# Side-chain replacements in an antibody against a DUF433 protein

The target is a DUF433 domain-containing protein from Halobacteriales. Its site spans helices and loops, mixing many arginines with acidic, polar and nonpolar residues.

Target sequence: MVDIVRTEGVLGGKPCLDGRRISVLRVAELVLNTGRSPEDAADQLGISLAEVHAALAYYYEHPEEMHELRRERRDLEAELRETALSPPDPVGQ

Starting antibody Fv: VH: QVQLVQSGAEVKKPGASVKVSCKAFGYTFTDYLIHWVRQAPGQGLEWVGWINTYDSYTRYAQKFQGRVTMTRDTSISTAYMELSRLRSDDTAVYYCARSISNDNWGLDSWGQGTMVTVSS VL: DIQMTQSPSSVSASVGDRVTIACQASQYISFDLNWYQQRPGKAPQLLIYAADILQSGVPSRFSGSGSGTDFTLTINSLQPEDFATYYCQQGLTAPLTFGGGTKLEIK

Folding the sequences together gives this model.
Amino acid sequence: MVDIVRTEGVLGGKPCLDGRRISVLRVAELVLNTGRSPEDAADQLGISLAEVHAALAYYYEHPEEMHELRRERRDLEAELRETALSPPDPVGQ
Amino acid sequence: QVQLVQSGAEVKKPGASVKVSCKAFGYTFTDYLIHWVRQAPGQGLEWVGWINTYDSYTRYAQKFQGRVTMTRDTSISTAYMELSRLRSDDTAVYYCARSISNDNWGLDSWGQGTMVTVSS
Amino acid sequence: DIQMTQSPSSVSASVGDRVTIACQASQYISFDLNWYQQRPGKAPQLLIYAADILQSGVPSRFSGSGSGTDFTLTINSLQPEDFATYYCQQGLTAPLTFGGGTKLEIK
């Protein structure tokens, strides 16, 4: 069964496909914003069609959360790089 | 400090195979995709494929499908790219690089490159 | 596949100049556009990701702009170390594709 989870330390706690480290927003971008079929998105990301549909269901069920996450997207990505499992370059920072 | 260290240069004959290694340091290896990108002498950059280091899922550029295999060994934080049935136009520097995340495929750390020369 | 068209293919400039490099995607790529600097004999280095976010350690004289299909890298007040080849790259879909490169040379 495909679950959408939020896990501390996984993509900043964003809603993700369980076990994939791929966010609902990433799936939604490919299918809804670029117009790829669910089958093509599954192939692009290396996930099942069921996982694509689970992510899309979550997206449509949580419009306020999705809008907020889109607004935060750039800030969160920068923060993840600074504080996540990857150390920043030390010199000049 | 994030670092990707690749195996040394290789000289191969047409028809042979090459396997390049890429060892990761300074971060949790299974949290990030590893991409392979090549650059022929004097040319631009060409993506070969990626491997999801967590589950071993791979995606290859169509021109390499059937000739490339990407693997990883999480116990030593190492990714591998094997290219078979080499021909002279496979001569290039092969880079491994990690993406920012599984969601963002900008390549924020690169290995030093491995020169693969294919000549008769 | 998404084709990335980069212009100009080369540019000559002096230290202190302002340079802009353009990159155009053949399809909508949202903000998933990255810029790299490559010095001769070295691996590429990420400068900018998500169209306009500077990678850690990159000097503020570098900036990026654009979204959708049209993107620009700007280098203000060129320094001697900035003479290199620059590549754009889309990171939205596989296969990842790069622009043809812009070689920035000292005048």

Binder residues are marked HC (heavy chain) or LC (light chain) and numbered sequentially along each chain. All structures and interface outcomes here are computed, not measured. Each trial alters the incumbent, the best design so far.

## Trial 1: HC D55N

Q: HC D55, in CDR-H2, forms a salt bridge with target R20. What does asparagine do here?

A: Predicted affinity falls sharply, and no reliable binding pose emerges. Asparagine is similar in size, so the lost charge is the likely cause.

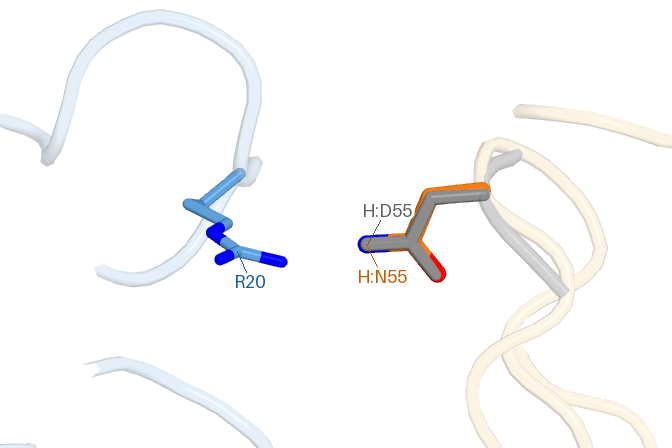
HC D55N overlaid on the earlier pose, with the old side chain gray, the new one orange and target R20 blue. Each close-up shows one of several predicted models, with close polar atoms joined by dashes; the discussion ignores those that don't recur across predictions.

## Trial 2: LC T93D

Q: LC T93, in CDR-L3, hydrogen-bonds to target R36 and rests against it and Q44. How does aspartate fare?

A: The modelled interface deteriorates badly, leaving the binder's placement uncertain. Despite the nearby arginine, this spot may tolerate a partly buried charge poorly.

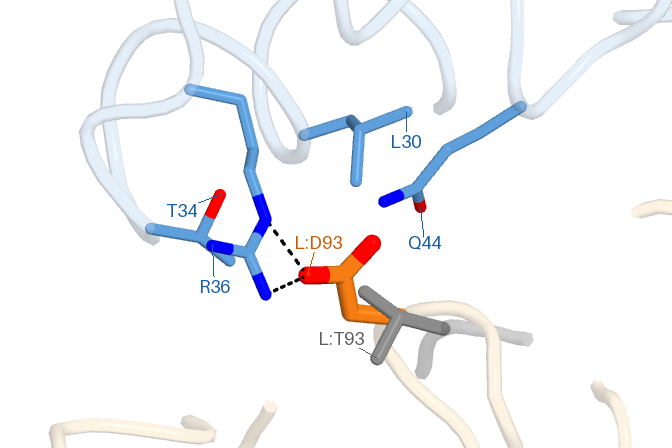
LC T93D with target L30, T34, R36 and Q44.

## Trial 3: LC L92D

Q: LC L92, in CDR-L3, touches target L30 and T34, while its backbone hydrogen-bonds to target R26. What follows from aspartate?

A: Predicted binding is greatly reduced, with no dependable pose. A short, charged side chain probably cannot reproduce leucine's nonpolar fit.

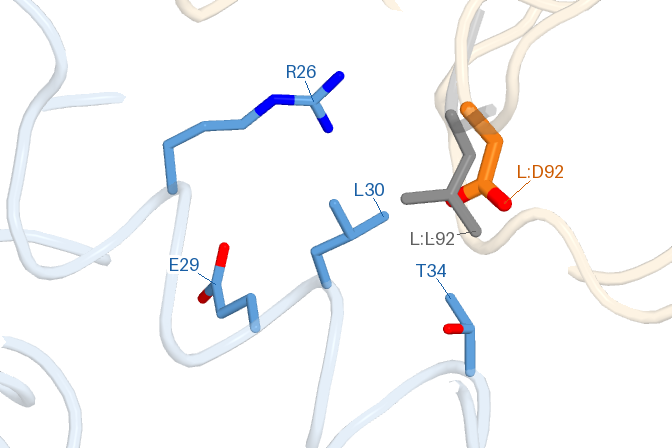
LC L92D with target R26, E29, L30 and T34.

## Trial 4: HC Y57L

Q: HC Y57, in CDR-H2, lies against target G46. What happens with leucine?

A: Predicted affinity falls steeply, and the complex cannot be modelled reliably. Glycine leaves its backbone exposed, which may suit a flat ring better than a branched side chain.

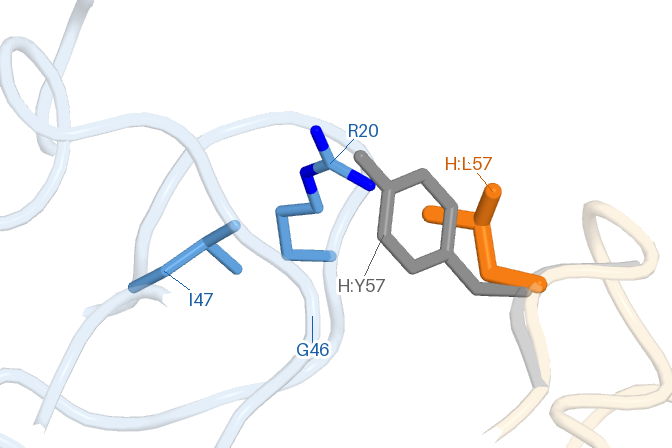
HC Y57L on the earlier pose, with target R20, G46 and I47.

## Trial 5: LC L92K

Q: What if LC L92, beside target L30 and T34, becomes lysine?

A: The modelled interface deteriorates severely, and the pose is unresolved. Both charges fare poorly here, suggesting a need for hydrophobic packing. The starting design is still the incumbent.

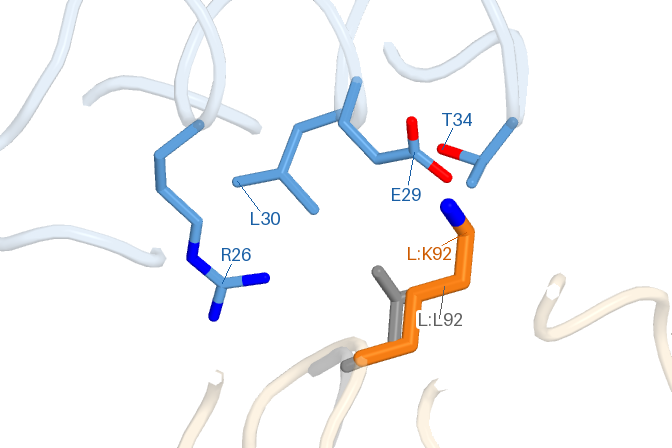
LC L92K on the earlier pose, with target R26, E29, L30 and T34.

## Trial 6: LC F31Y

Q: LC F31, in CDR-L1, has no consistent contact with the target. What does tyrosine's extra hydroxyl change?

A: Predicted affinity rises, and this design becomes the incumbent. LC Y31 hydrogen-bonds to target R73 and lies against R73 and R74, while LC I53 gains contact with target E77. Tyrosine can suit such a polar surface, though its own contacts may not be what drives the gain.

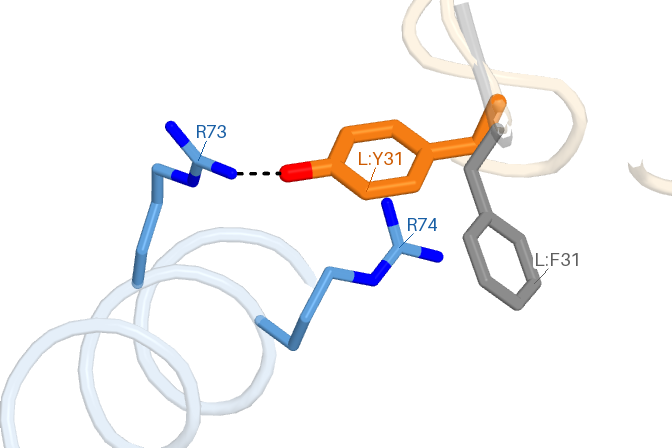
LC F31Y with target R73 and R74.

## Trial 7: LC L92P

Q: LC L92 now touches target E29, L30 and T34, keeping its backbone bond to target R26. How does proline compare?

A: Predicted binding is much reduced, without a trustworthy pose. Proline probably gives up leucine's packing and may also distort the loop.

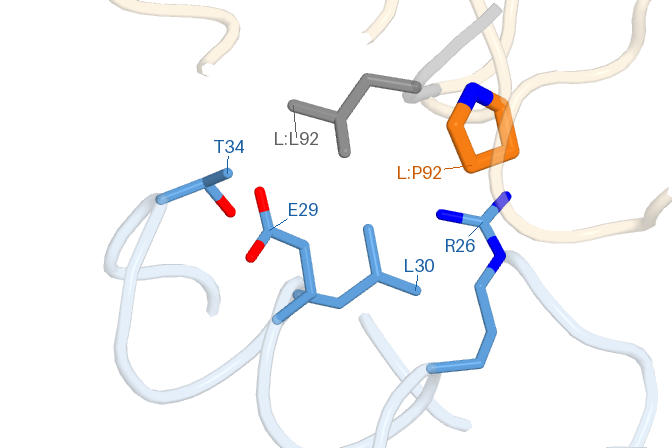
LC L92P on the earlier pose, with target R26, E29, L30 and T34.

## Trial 8: HC N102P

Q: HC N102, in CDR-H3, hydrogen-bonds to the backbone of target R20 and contacts target R21. What is proline's effect?

A: Predicted affinity falls a long way, and the binder's position becomes unclear. Proline cannot donate a hydrogen bond and restricts the backbone, and either could be responsible.

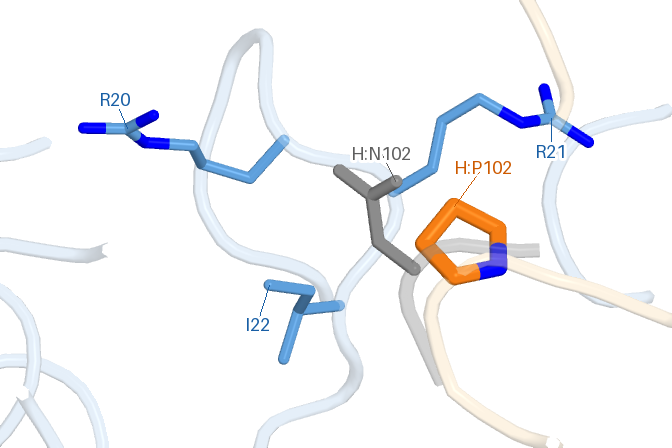
HC N102P with target R20, R21 and I22.

## Trial 9: LC Y31L

Q: LC Y31 touches target R73 and R74, hydrogen-bonding to the former. What does leucine do in its place?

A: Predicted binding is essentially unchanged, so tyrosine stays. Leucine makes no lasting target contact, and HC R59 loses its bond to the backbone of target D43. The contacts explain neither this tie nor why phenylalanine fared worse.

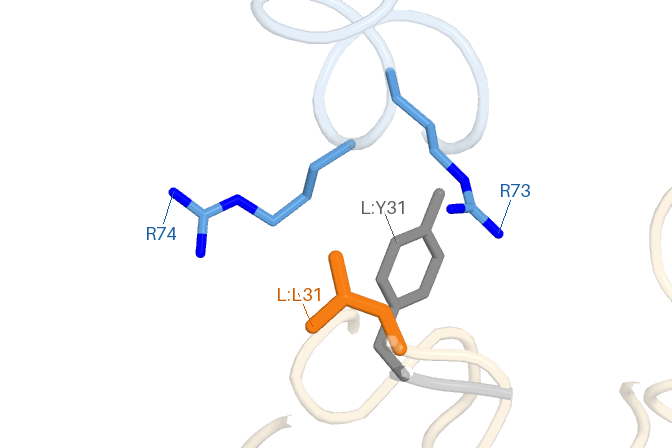
LC Y31L with target R73 and R74.

## Trial 10: LC L92G

Q: Glycine removes the side chain with which LC L92 meets target E29, L30 and T34. What results?

A: The modelled interface deteriorates greatly, with no settled pose. Glycine could still offer a backbone hydrogen bond, so lost packing or added flexibility is the likelier cause.

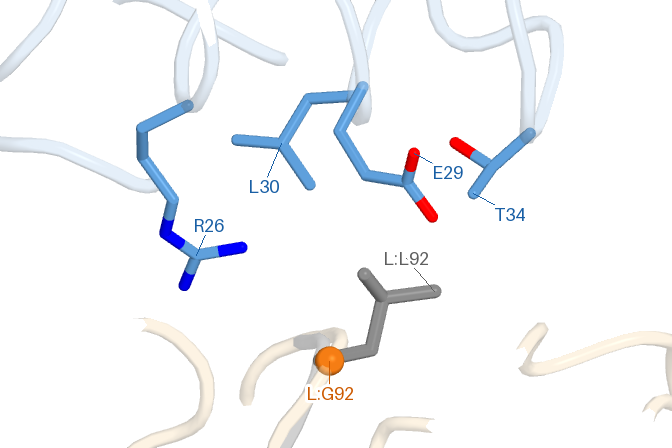
LC L92G on the earlier pose, with target R26, E29, L30 and T34.

## Trial 11: LC L54W

Q: LC L54, in CDR-L2, rests against target R81. How does the larger tryptophan fare?

A: Predicted affinity is about level, and the incumbent stands. Tryptophan has no persistent target contact, suggesting that this position contributes little.

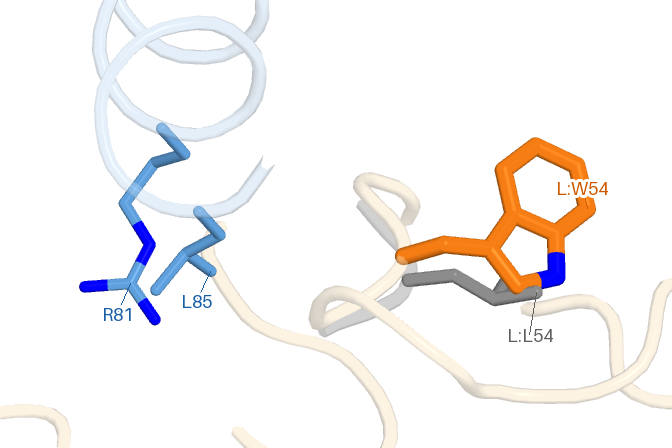
LC L54W with target R81 and L85.

## Trial 12: LC S30E

Q: LC S30, in CDR-L1, hydrogen-bonds to target E29. What comes of a glutamate replacement?

A: Predicted binding is strongly reduced, and no credible pose is found. A small hydrogen-bond donor gives way to a longer acid that probably repels target E29.

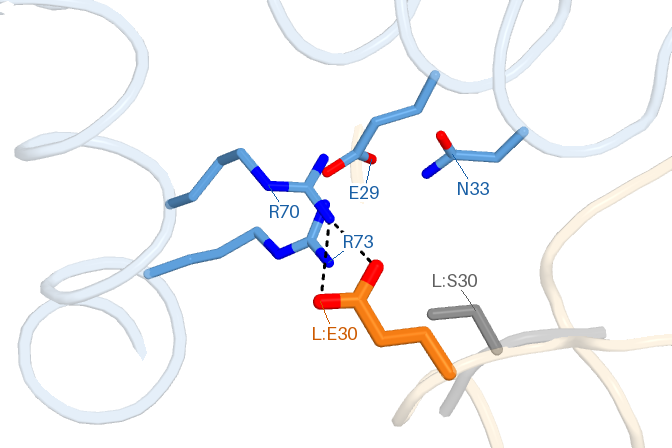
LC S30E with target E29, N33, R70 and R73.

## Trial 13: HC D55E

Q: HC D55 pairs with target R20. What happens when glutamate lengthens it by one carbon?

A: Predicted affinity falls, so aspartate stays. The salt bridge survives but the pose shifts, with HC D103 now touching target I22 and the LC G91 backbone bonding to target R26. Reach appears to matter alongside charge.

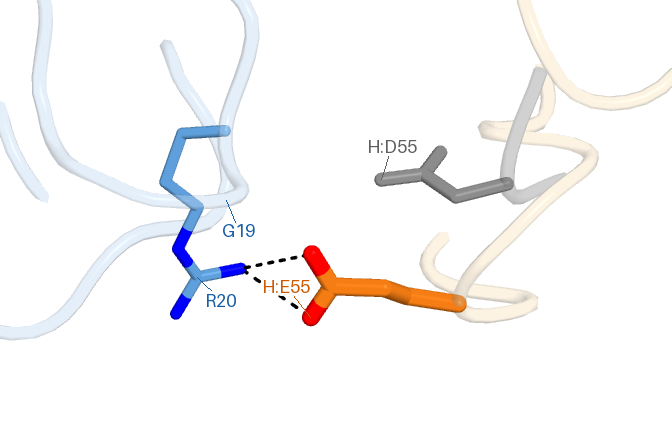
HC D55E with target G19 and R20.

## Trial 14: HC Y57N

Q: In the incumbent, HC Y57 lies against target G46 and hydrogen-bonds to the side chain and backbone of target D43. How does asparagine compare?

A: The modelled interface deteriorates sharply. Asparagine only grazes target G46, and the binder shifts. HC N102 gains contact with target I22, but LC D52 loses its salt bridge to target R74 and LC I53 leaves target E77. Polarity apparently cannot replace tyrosine's ring and length.

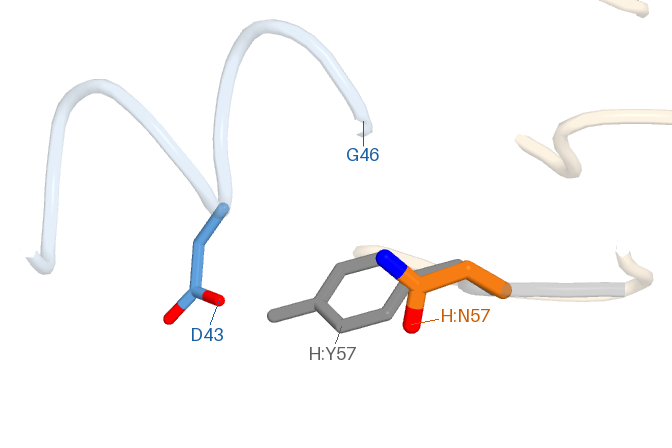
HC Y57N with target D43 and G46, the old binder overlaid on the new pose.

## Trial 15: LC T93I

Q: LC T93 touches target R36 and Q44 and hydrogen-bonds to that arginine. What does isoleucine bring?

A: Predicted binding is improved, giving a new incumbent. LC I93 lacks the hydrogen bond and nestles against target T34 and R36. Given aspartate's result, nonpolar packing seems more valuable here than polar pairing.

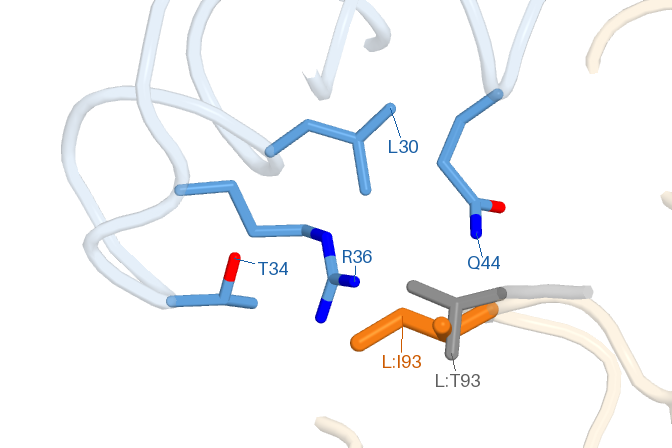
LC T93I with target L30, T34, R36 and Q44.

## Trial 16: HC W105G

Q: HC W105, in CDR-H3, sits against target L45. What is the effect of glycine?

A: Predicted affinity falls far below the incumbent's, and the pose is uncertain. Removing the large ring probably leaves a gap at a hydrophobic contact and loosens the loop.

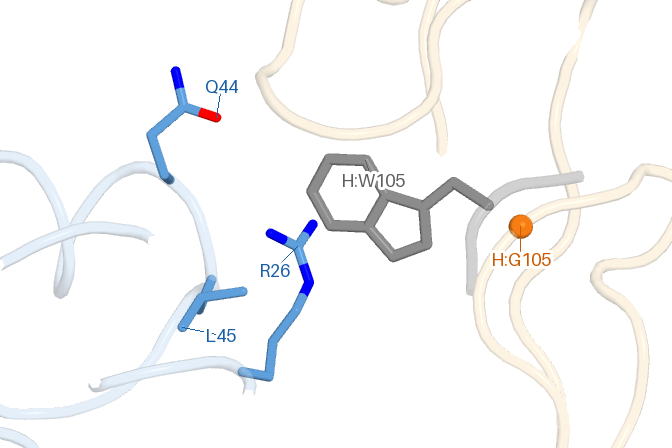
HC W105G on the earlier pose, with target R26, Q44 and L45.

## The final design: LC F31Y/T93I

The best design carries LC F31Y/T93I. Its predicted binding is greatly improved over the start, with moderate confidence in the modelled interface.

Final sequence: VH: QVQLVQSGAEVKKPGASVKVSCKAFGYTFTDYLIHWVRQAPGQGLEWVGWINTYDSYTRYAQKFQGRVTMTRDTSISTAYMELSRLRSDDTAVYYCARSISNDNWGLDSWGQGTMVTVSS VL: DIQMTQSPSSVSASVGDRVTIACQASQYISYDLNWYQQRPGKAPQLLIYAADILQSGVPSRFSGSGSGTDFTLTINSLQPEDFATYYCQQGLIAPLTFGGGTKLEIK

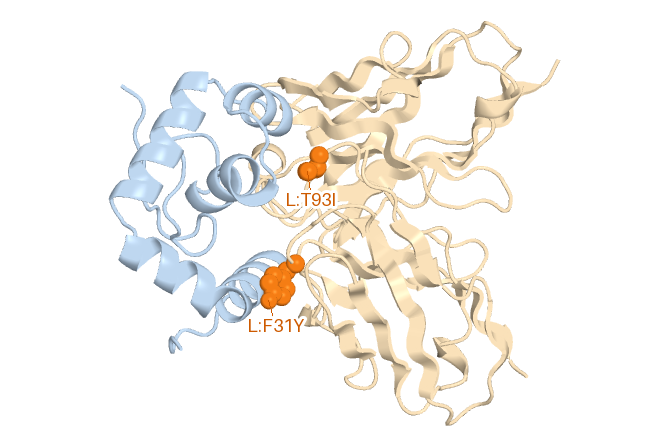
The whole complex, with the target pale blue, the binder pale orange and LC F31Y/T93I as orange spheres.

## What this target wants from a binder

On the heavy chain, the predictions favor a short acid at HC 55 for target R20, tyrosine at HC 57 for target D43 and G46, asparagine at HC 102 for the target backbone, and tryptophan at HC 105 for target L45. HC D31, HC R59 and HC D103 add modelled salt bridges to target R21, D43 and K14 respectively, though no trial tests them.

On the light chain, they favor leucine at LC 92 and isoleucine at LC 93, together covering target L30, T34 and R36, and a small hydrogen-bond donor at LC 30 facing target E29. There is more latitude at LC 31, where tyrosine and leucine fare alike, and at LC 54.

The predictions disfavor charge at LC 92, acids at LC 30 or LC 93, and neutralizing or lengthening HC D55. They also argue against removing the rings of HC Y57 or HC W105, proline at HC 102 or LC 92, and glycine at LC 92.